The target was acyl carrier protein from Actinomycetes: MKVDEELVRILVDDLDLDEAAVRPEHSLEDAGLDSLSIVELSVSLSSQLGVEISEEDLVSAATVGDIDRMVAERRGNGPTRP

The starting antibody Fv, numbered sequentially along each chain, was: VH: QVQLQQSGPELEKPGASVKISCKASGYTSKRSVSNWVKQSHGKSLEWIGLIFPRNGVPSYNQKFRGKATLTVDKSSSTAYMDLLSLTSEDSAVYFCARMEGNSRSFAYWGSGTPVTVSS VL: DIELTQSPAIMSASPGEKVTMTCSASSSVSELHWYQQKSGTSPKRWIYDTSNLASGVPGRFSGSGSGNSYSLTISSVEAEDDATYYCQQGYLEHATFGSGTKVEIK

Computed backbone of the complex, before any changes:
Amino acid sequence: MKVDEELVRILVDDLDLDEAAVRPEHSLEDAGLDSLSIVELSVSLSSQLGVEISEEDLVSAATVGDIDRMVAERRGNGPTRP
Amino acid sequence: QVQLQQSGPELEKPGASVKISCKASGYTSKRSVSNWVKQSHGKSLEWIGLIFPRNGVPSYNQKFRGKATLTVDKSSSTAYMDLLSLTSEDSAVYFCARMEGNSRSFAYWGSGTPVTVSS
Amino acid sequence: DIELTQSPAIMSASPGEKVTMTCSASSSVSELHWYQQKSGTSPKRWIYDTSNLASGVPGRFSGSGSGNSYSLTISSVEAEDDATYYCQQGYLEHATFGSGTKVEIK
């Protein structure tokens, strides 16, 4: 299963992660996500996609695929979007 | 190593605005995060917010939403904080500080910008 | 928000004495940081990620702790250690600071 294109753009272009490492089965460490990049990801999701996911929820994710699922759920279950 | 140079002291009247600058020099990591911290006289440190110099995206402590606005000028490696609608409660020393690498600590600090709001 | 409570607020010590100050968090954190601030100057990172000494920090300083209880120890204080020490955390939410421990050397 592929990671959403908008999420990949944020991870690769904004966070400057290696595109080859951004795969749904990869752990956050294998993708190159660290403490500061998690902060940047949370802020970028809010500012660029209007998706509110806390740092606490992001660090609970085991893989990039888990993050992708969180983003999809918030977009699908986000009745407060304008 | 990073050096942070802040603009000089400000003396302002209530209701005015002030813009504080923080220029970075030296090598920074790609995930450098600029932060602003308030220290009122005789009191502890308060985190105001952060901004990513690379893309200019800010995030604020809720207490400072509407009071502080954070921006960056990527070409000059300078971060800015605007303080709006000043009151005497805004009198403090304001520091810029940097998170670097894989740590949530503030590795580098500016010299501080005193702001005094007089009636 | 996580509150950080530092103790003591003020302490006095003579050169050569061992001093210990504490920082208690209202909720468990994974790591804690310490800053030294001398009057009229900016804070300096002193200890980060609980126990790592920042560059240039003398070996007489040490940090320890886990969960919600952390400490900074100076094994044998010197006159230059006269300062206020702040703890800080950035876990999960935005950064918060303790109220400080002022160390006065006599």
């Amino acid at each position: 299963m592929k990671v959403d294109e908008e999420l990949v753009r944020i991870l690769v272009d904004d966070l400057d992660l290696d595109e080859a490492a951004v795969r749904p089965e990869h752990s956050l460490e294998d993708a190159g996500l660290d403490s500061l990049s998690i902060v940047e990801l949370s802020v970028s999701l809010s500012s660029q996609l209007g998706v509110e996911i806390s740092e606490e929820d992001l660090v609970s994710a085991a893989t990039v695929g888990d993050i992708d699922r969180m983003v999809a759920e918030r977009r699908g279950n986000g009745p407060t979007r304008p | 190593q990073v050096q942070l140079q802040q603009s000089g002291p400000e003396l302002e009247k209530p209701g005015a605005s002030v813009k504080i600058s923080c220029k970075a020099s030296g090598y920074t990591s790609k995930r450098s995060v600029s932060n602003w911290v308030k220290q009122s006289h005789g009191k502890s440190l308060e985190w105001i917010g952060l901004i990513f110099p690379r893309n200019g995206v800010p995030s604020y402590n809720q207490k400072f939403r509407g009071k502080a606005t954070l921006t960056v000028d990527k070409s000059s490696s300078t971060a800015y904080m605007d303080l709006l609608s000043l009151t005497s409660e805004d009198s403090a020393v304001y520091f810029c500080a940097r998170m670097e690498g894989n740590s949530r600590s503030f590795a580098y600090w500016g010299s501080g910008t005193p702001v005094t709001v007089s009636s | 928000d996580i509150e950080l409570t530092q103790s003591p607020a003020i302490m006095s010590a003579s050169p050569g004495e061992k001093v210990t100050m504490t920082c208690s968090a209202s909720s468990s954190v994974s790591e804690l940081h310490w800053y030294q601030q001398k009057s009229g100057t900016s804070p300096k990172r002193w200890i980060y990620d609980t126990s790592n000494l920042a560059s240039g920090v003398p070996g007489r300083f040490s940090g320890s702790g886990s969960g919600n209880s952390y400490s900074l120890t100076i094994s044998s204080v010197e006159a230059e250690d006269d300062a206020t020490y702040y703890c800080q955390q950035g876990y999960l939410e935005h950064a918060t600071f303790g109220s400080g421990t002022k160390v006065e050397i006599k």

All structures and binding effects described here were computed, not measured.

## Mutant 1

Light-chain L92N and E93K together ranked better than the starting design, and this mutant became the parent. Leu92 had rested on target Glu56, whereas Asn92 hydrogen-bonded to target Glu55. Glu93 had made little contact, but Lys93 packed against target Ser42 and Val43, formed a salt bridge with Glu52 and bonded through its backbone to Glu55. A positive charge plausibly suited this acidic patch, although neither change was tested alone.

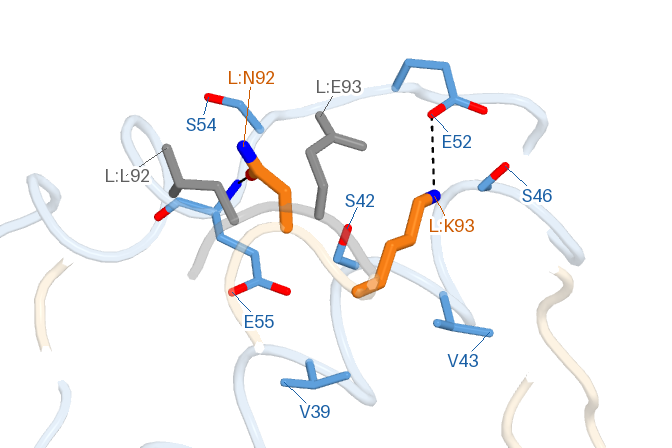
Light-chain L92N and E93K near target Glu52 and Glu55, with the old binder overlaid on the new pose (old side chains gray, new orange, target blue). These views use one predicted model apiece and draw its polar contacts as dashes; the text follows the consensus of the predictions, so the two can differ.

## Mutant 2

With heavy-chain G101K, predicted affinity fell sharply, and the parent was kept. Gly101 had only grazed target Leu36, and the mutant could not be placed reliably. The loop may have needed glycine's small size or flexibility.

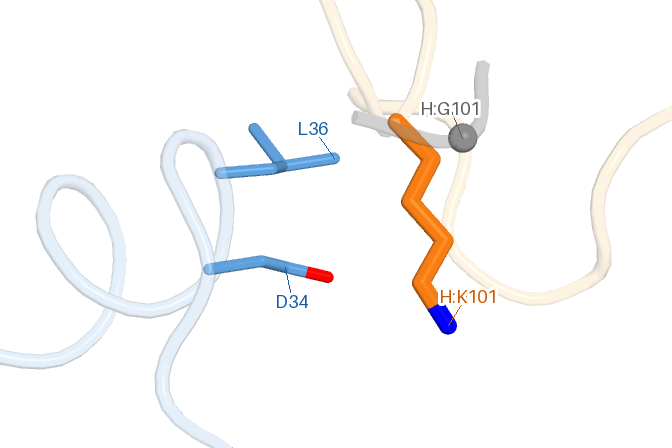
Heavy-chain G101K with target Asp34 and Leu36.

## Mutant 3

Heavy-chain N55T was predicted to improve binding and was carried forward. Asn55 had hardly reached target Asp14 and Glu40, while threonine settled against Asp14. That packing apparently outweighed a lost salt bridge between heavy-chain Arg54 and target Glu40.

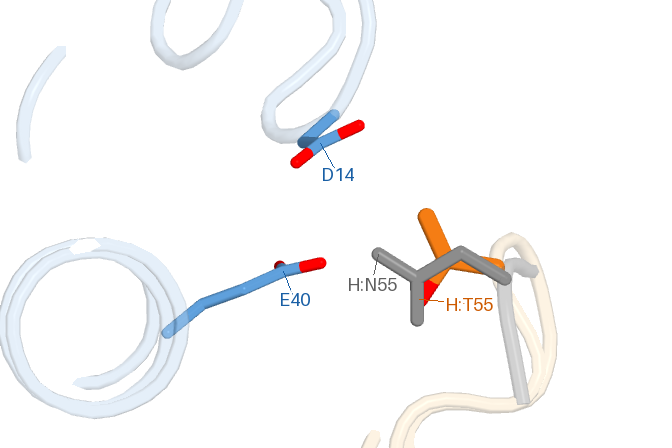
Heavy-chain N55T with target Asp14 and Glu40.

## Mutant 4

Heavy-chain R104L with light-chain G90L was computed to be favorable, and both entered the parent. Arg104 had hydrogen-bonded to target Ser35, touched Val39 and paired with Glu55. Leu104 instead packed against target Ser35, Leu36 and Val39, suggesting that nonpolar contact could replace polar bonds on this helix. Light-chain Leu90 only brushed target Val39 and Glu55, but its contribution could not be separated.

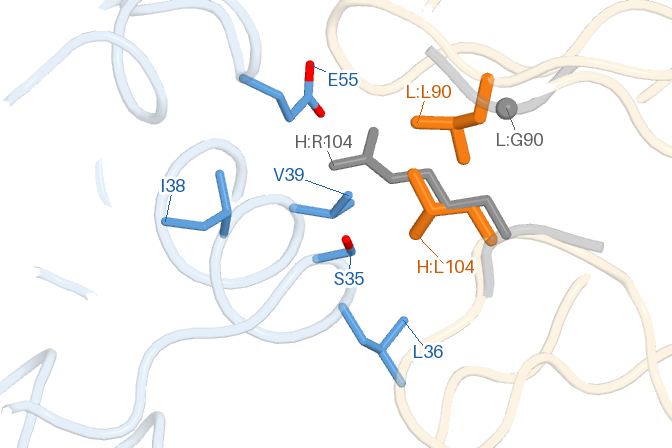
Heavy-chain R104L and light-chain G90L with target Ser35, Leu36, Val39 and Glu55.

## Mutant 5

Heavy-chain N102H with light-chain L90I ranked worse and was dropped. His102 gained a hydrogen bond to target Asp34 but lost asparagine's bonds to Ser35, while Ile90 lost leucine's faint contact with the target. Either loss could have mattered.

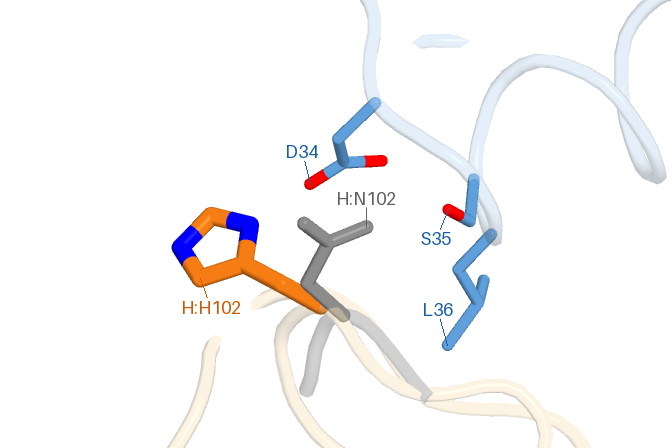
Heavy-chain N102H with target Asp34 and Ser35.

## Mutant 6

Heavy-chain V33A and R54K raised predicted affinity, and both were kept. Though smaller, Ala33 packed against target Leu36, which valine had only skimmed in the parent. Lys54 exchanged arginine's hydrogen bonds to the backbone of target Asp13 and Asp14 for packing on Asp14 and a salt bridge with Asp16. Heavy-chain Phe52 also reached target Leu36, hinting at a closer fit.

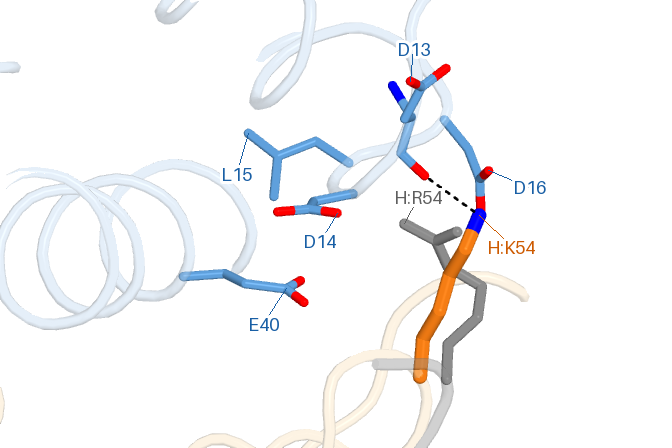
Heavy-chain R54K with target Asp13, Asp14 and Asp16.

## Mutant 7

Heavy-chain V57L was predicted to be helpful and gave the next parent. Valine had lain against target Val43, whereas leucine contacted Ser44, Ser47 and Gln48. Its extra length probably let it cover more of that helix.

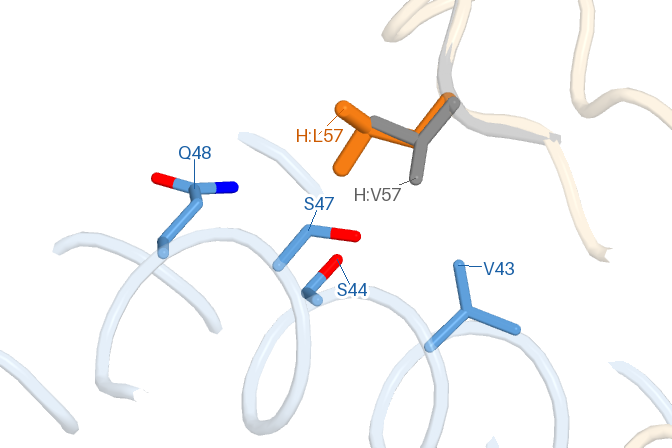
Heavy-chain V57L with target Val43, Ser44, Ser47 and Gln48.

## Mutant 8

Heavy-chain A33L and S103M were computed to be unfavorable together and were not kept. Leu33 touched target Val39 as well as Leu36, but heavy-chain Phe52 lost its Leu36 contact, possibly through crowding. Met103 found no stable partner where serine had grazed target Ser35.

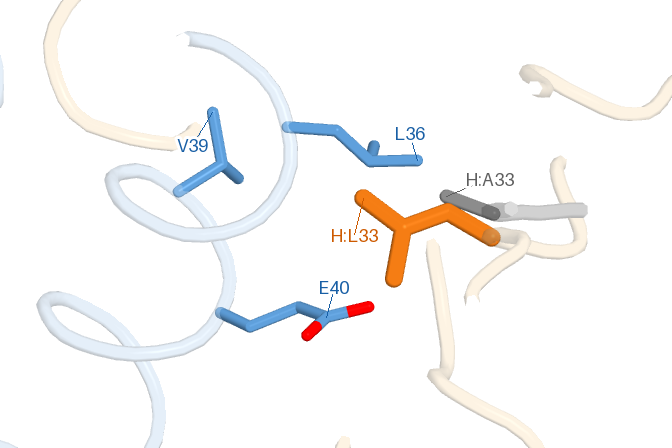
Heavy-chain A33L with target Leu36 and Val39.

## Mutant 9

Heavy-chain F52V with K54E ranked far worse, so the parent stood. Phe52 had spanned target Leu36, Val39, Glu40 and Val43, and valine retained only Glu40. Glu54 lost lysine's salt bridge to target Asp16 and brought negative charge to an acidic region. Both changes may have contributed.

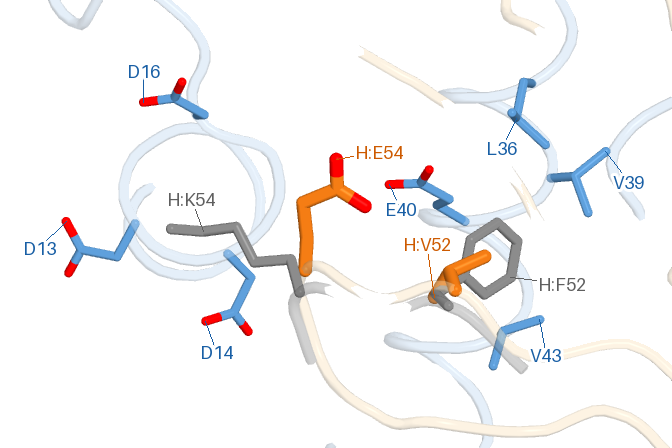
Heavy-chain F52V and K54E with target Asp14, Asp16, Leu36 and Glu40.

## Mutant 10

Heavy-chain S32Y and E100L were predicted to be harmless, ranking about level with the parent, which was retained. Both positions made only glancing contact with target Leu36 before and after, so the new side chains seemingly had little to engage.

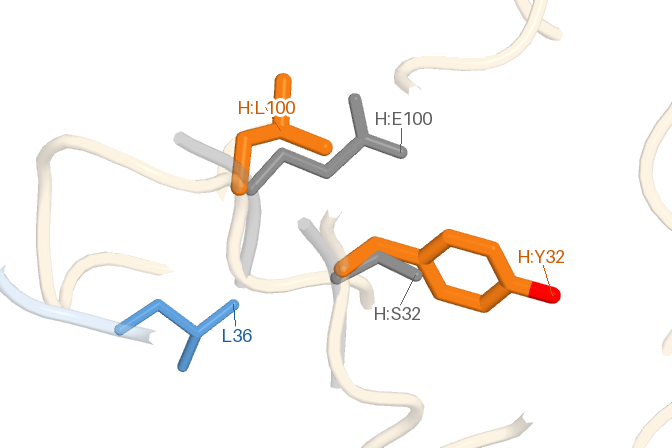
Heavy-chain S32Y and E100L with target Leu36.

## Mutant 11

Heavy-chain F52V with E100M lowered predicted affinity and was discarded. Val52 again kept only target Glu40, while position 100 stayed marginal to Leu36. Losing the aromatic ring was the likelier cause. The milder fall than in mutant 9 suggested that K54E had added harm there.

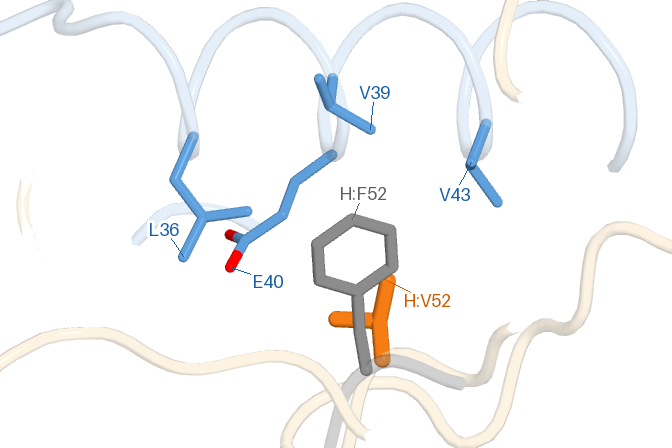
Heavy-chain F52V with target Leu36, Val39, Glu40 and Val43.

## Mutant 12

Heavy-chain F52K was predicted to impair binding severely and was rejected. No reliable pose emerged, so lysine's contacts were unknown. A charged, flexible side chain was presumably a poor substitute for a ring lying across target Leu36, Val39 and Val43, even with Glu40 nearby.

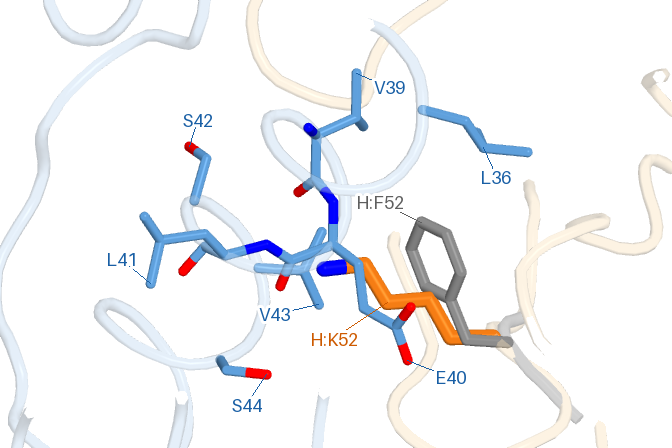
Heavy-chain F52K overlaid on the parent's pose, with target Leu36, Val39, Glu40 and Val43.

## Mutant 13

Heavy-chain P58W with light-chain N92H ranked worse, leaving the parent unchanged. Trp58, like proline, scarcely met target Val43, and His92 kept asparagine's contacts with target Ser54 and Glu55. Elsewhere, heavy-chain Lys54 and Leu57 lost some packing while hydrogen bonds rearranged. The contacts gave no clear explanation.

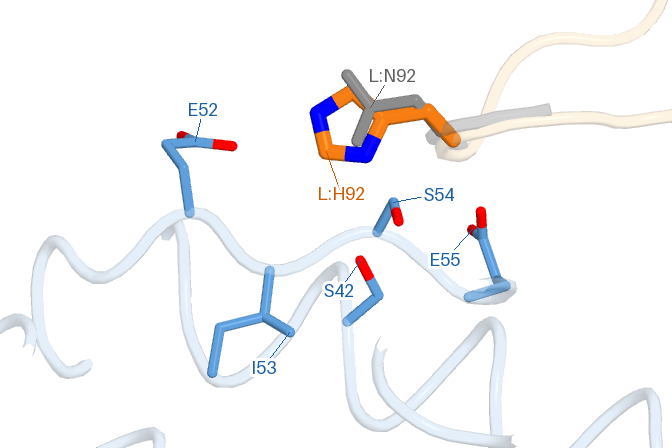
Light-chain N92H with target Ser54 and Glu55.

## Mutant 14

Light-chain K93D was predicted to be harmful and was set aside. Aspartate lost lysine's salt bridge to target Glu52 and its packing on Ser42, and sat close to the like-charged Glu55. Attraction had probably given way to repulsion.

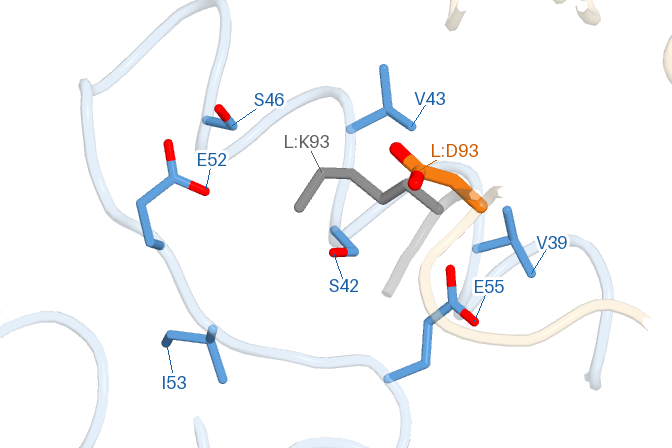
Light-chain K93D with target Ser42, Glu52 and Glu55.

## Mutant 15

With light-chain K93Y, predicted affinity fell steeply, and lysine stayed. Tyrosine preserved the packing on target Ser42 and Val43 but replaced the Glu52 salt bridge with a hydrogen bond. This again suggested a need for positive charge, though the contacts did not explain why tyrosine fared worse than aspartate.

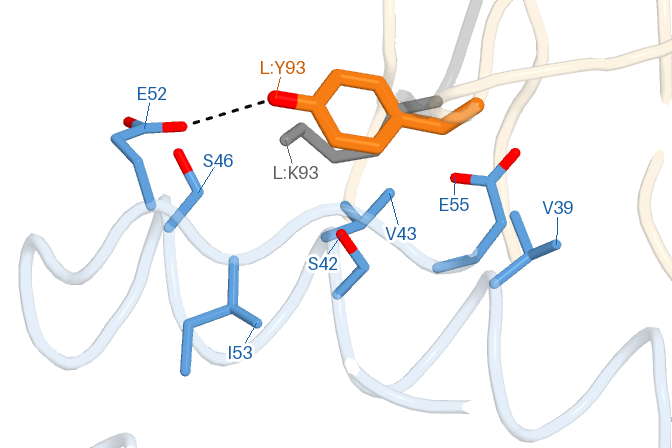
Light-chain K93Y with target Ser42, Val43 and Glu52.

## Mutant 16

Heavy-chain M99A with light-chain S28T was computed to be unfavorable and was not adopted. Ala99 still touched target Leu36, while Thr28 lost serine's slight contact with target Glu56. Backbone hydrogen bonds from heavy-chain Asn102 and light-chain Lys93 also disappeared. Methionine's bulk may have supported the fit, but neither change was isolated.

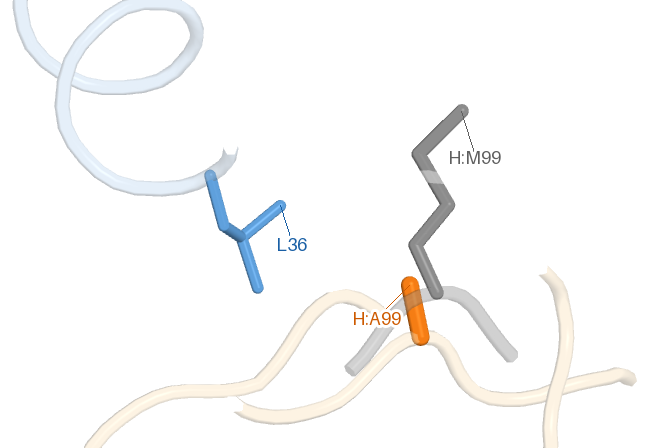
Heavy-chain M99A with target Leu36.

## The best design

Mutant 7 was best overall and ranked far better than the start, with a confidently predicted interface. It carried heavy-chain V33A, R54K, N55T, V57L and R104L, and light-chain G90L, L92N and E93K.

Its sequence was: VH: QVQLQQSGPELEKPGASVKISCKASGYTSKRSASNWVKQSHGKSLEWIGLIFPKTGLPSYNQKFRGKATLTVDKSSSTAYMDLLSLTSEDSAVYFCARMEGNSLSFAYWGSGTPVTVSS VL: DIELTQSPAIMSASPGEKVTMTCSASSSVSELHWYQQKSGTSPKRWIYDTSNLASGVPGRFSGSGSGNSYSLTISSVEAEDDATYYCQQLYNKHATFGSGTKVEIK

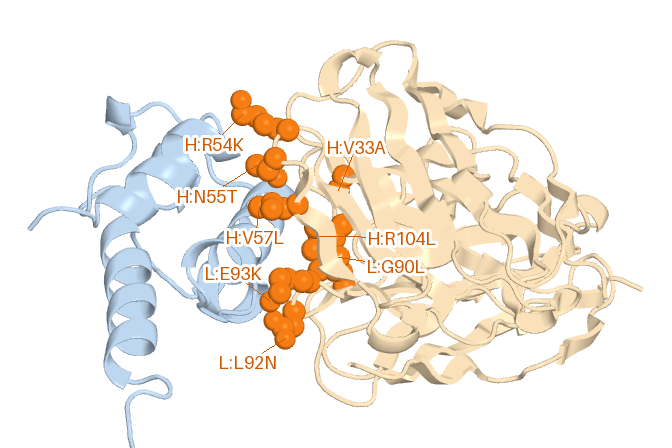
The final complex, with the target pale blue, the binder pale orange and side chains differing from the start as orange spheres.

## What the predictions favored

The predictions favored a nonpolar center over target Leu36, Val39 and Val43, built from the heavy chain's aromatic Phe52, aliphatic Met99 and Leu104, and small Ala33. Heavy-chain Leu57 extended the packing along the helix, Thr55 met target Asp14, and Asn102 hydrogen-bonded to target Ser35.

On the acidic flanks, they favored positive charge: heavy-chain Lys54 for target Asp16, and light-chain Lys93 for target Glu52. Light-chain Leu90, Tyr91 and Asn92 lined target Ser54 to Glu56.

They argued against replacing heavy-chain Phe52 with a small or charged residue, putting lysine at heavy-chain Gly101, or removing the positive charge of light-chain Lys93. Less certainly, because the changes came in pairs, they also disfavored an acid at heavy-chain position 54, more bulk at 33 and less bulk at 99.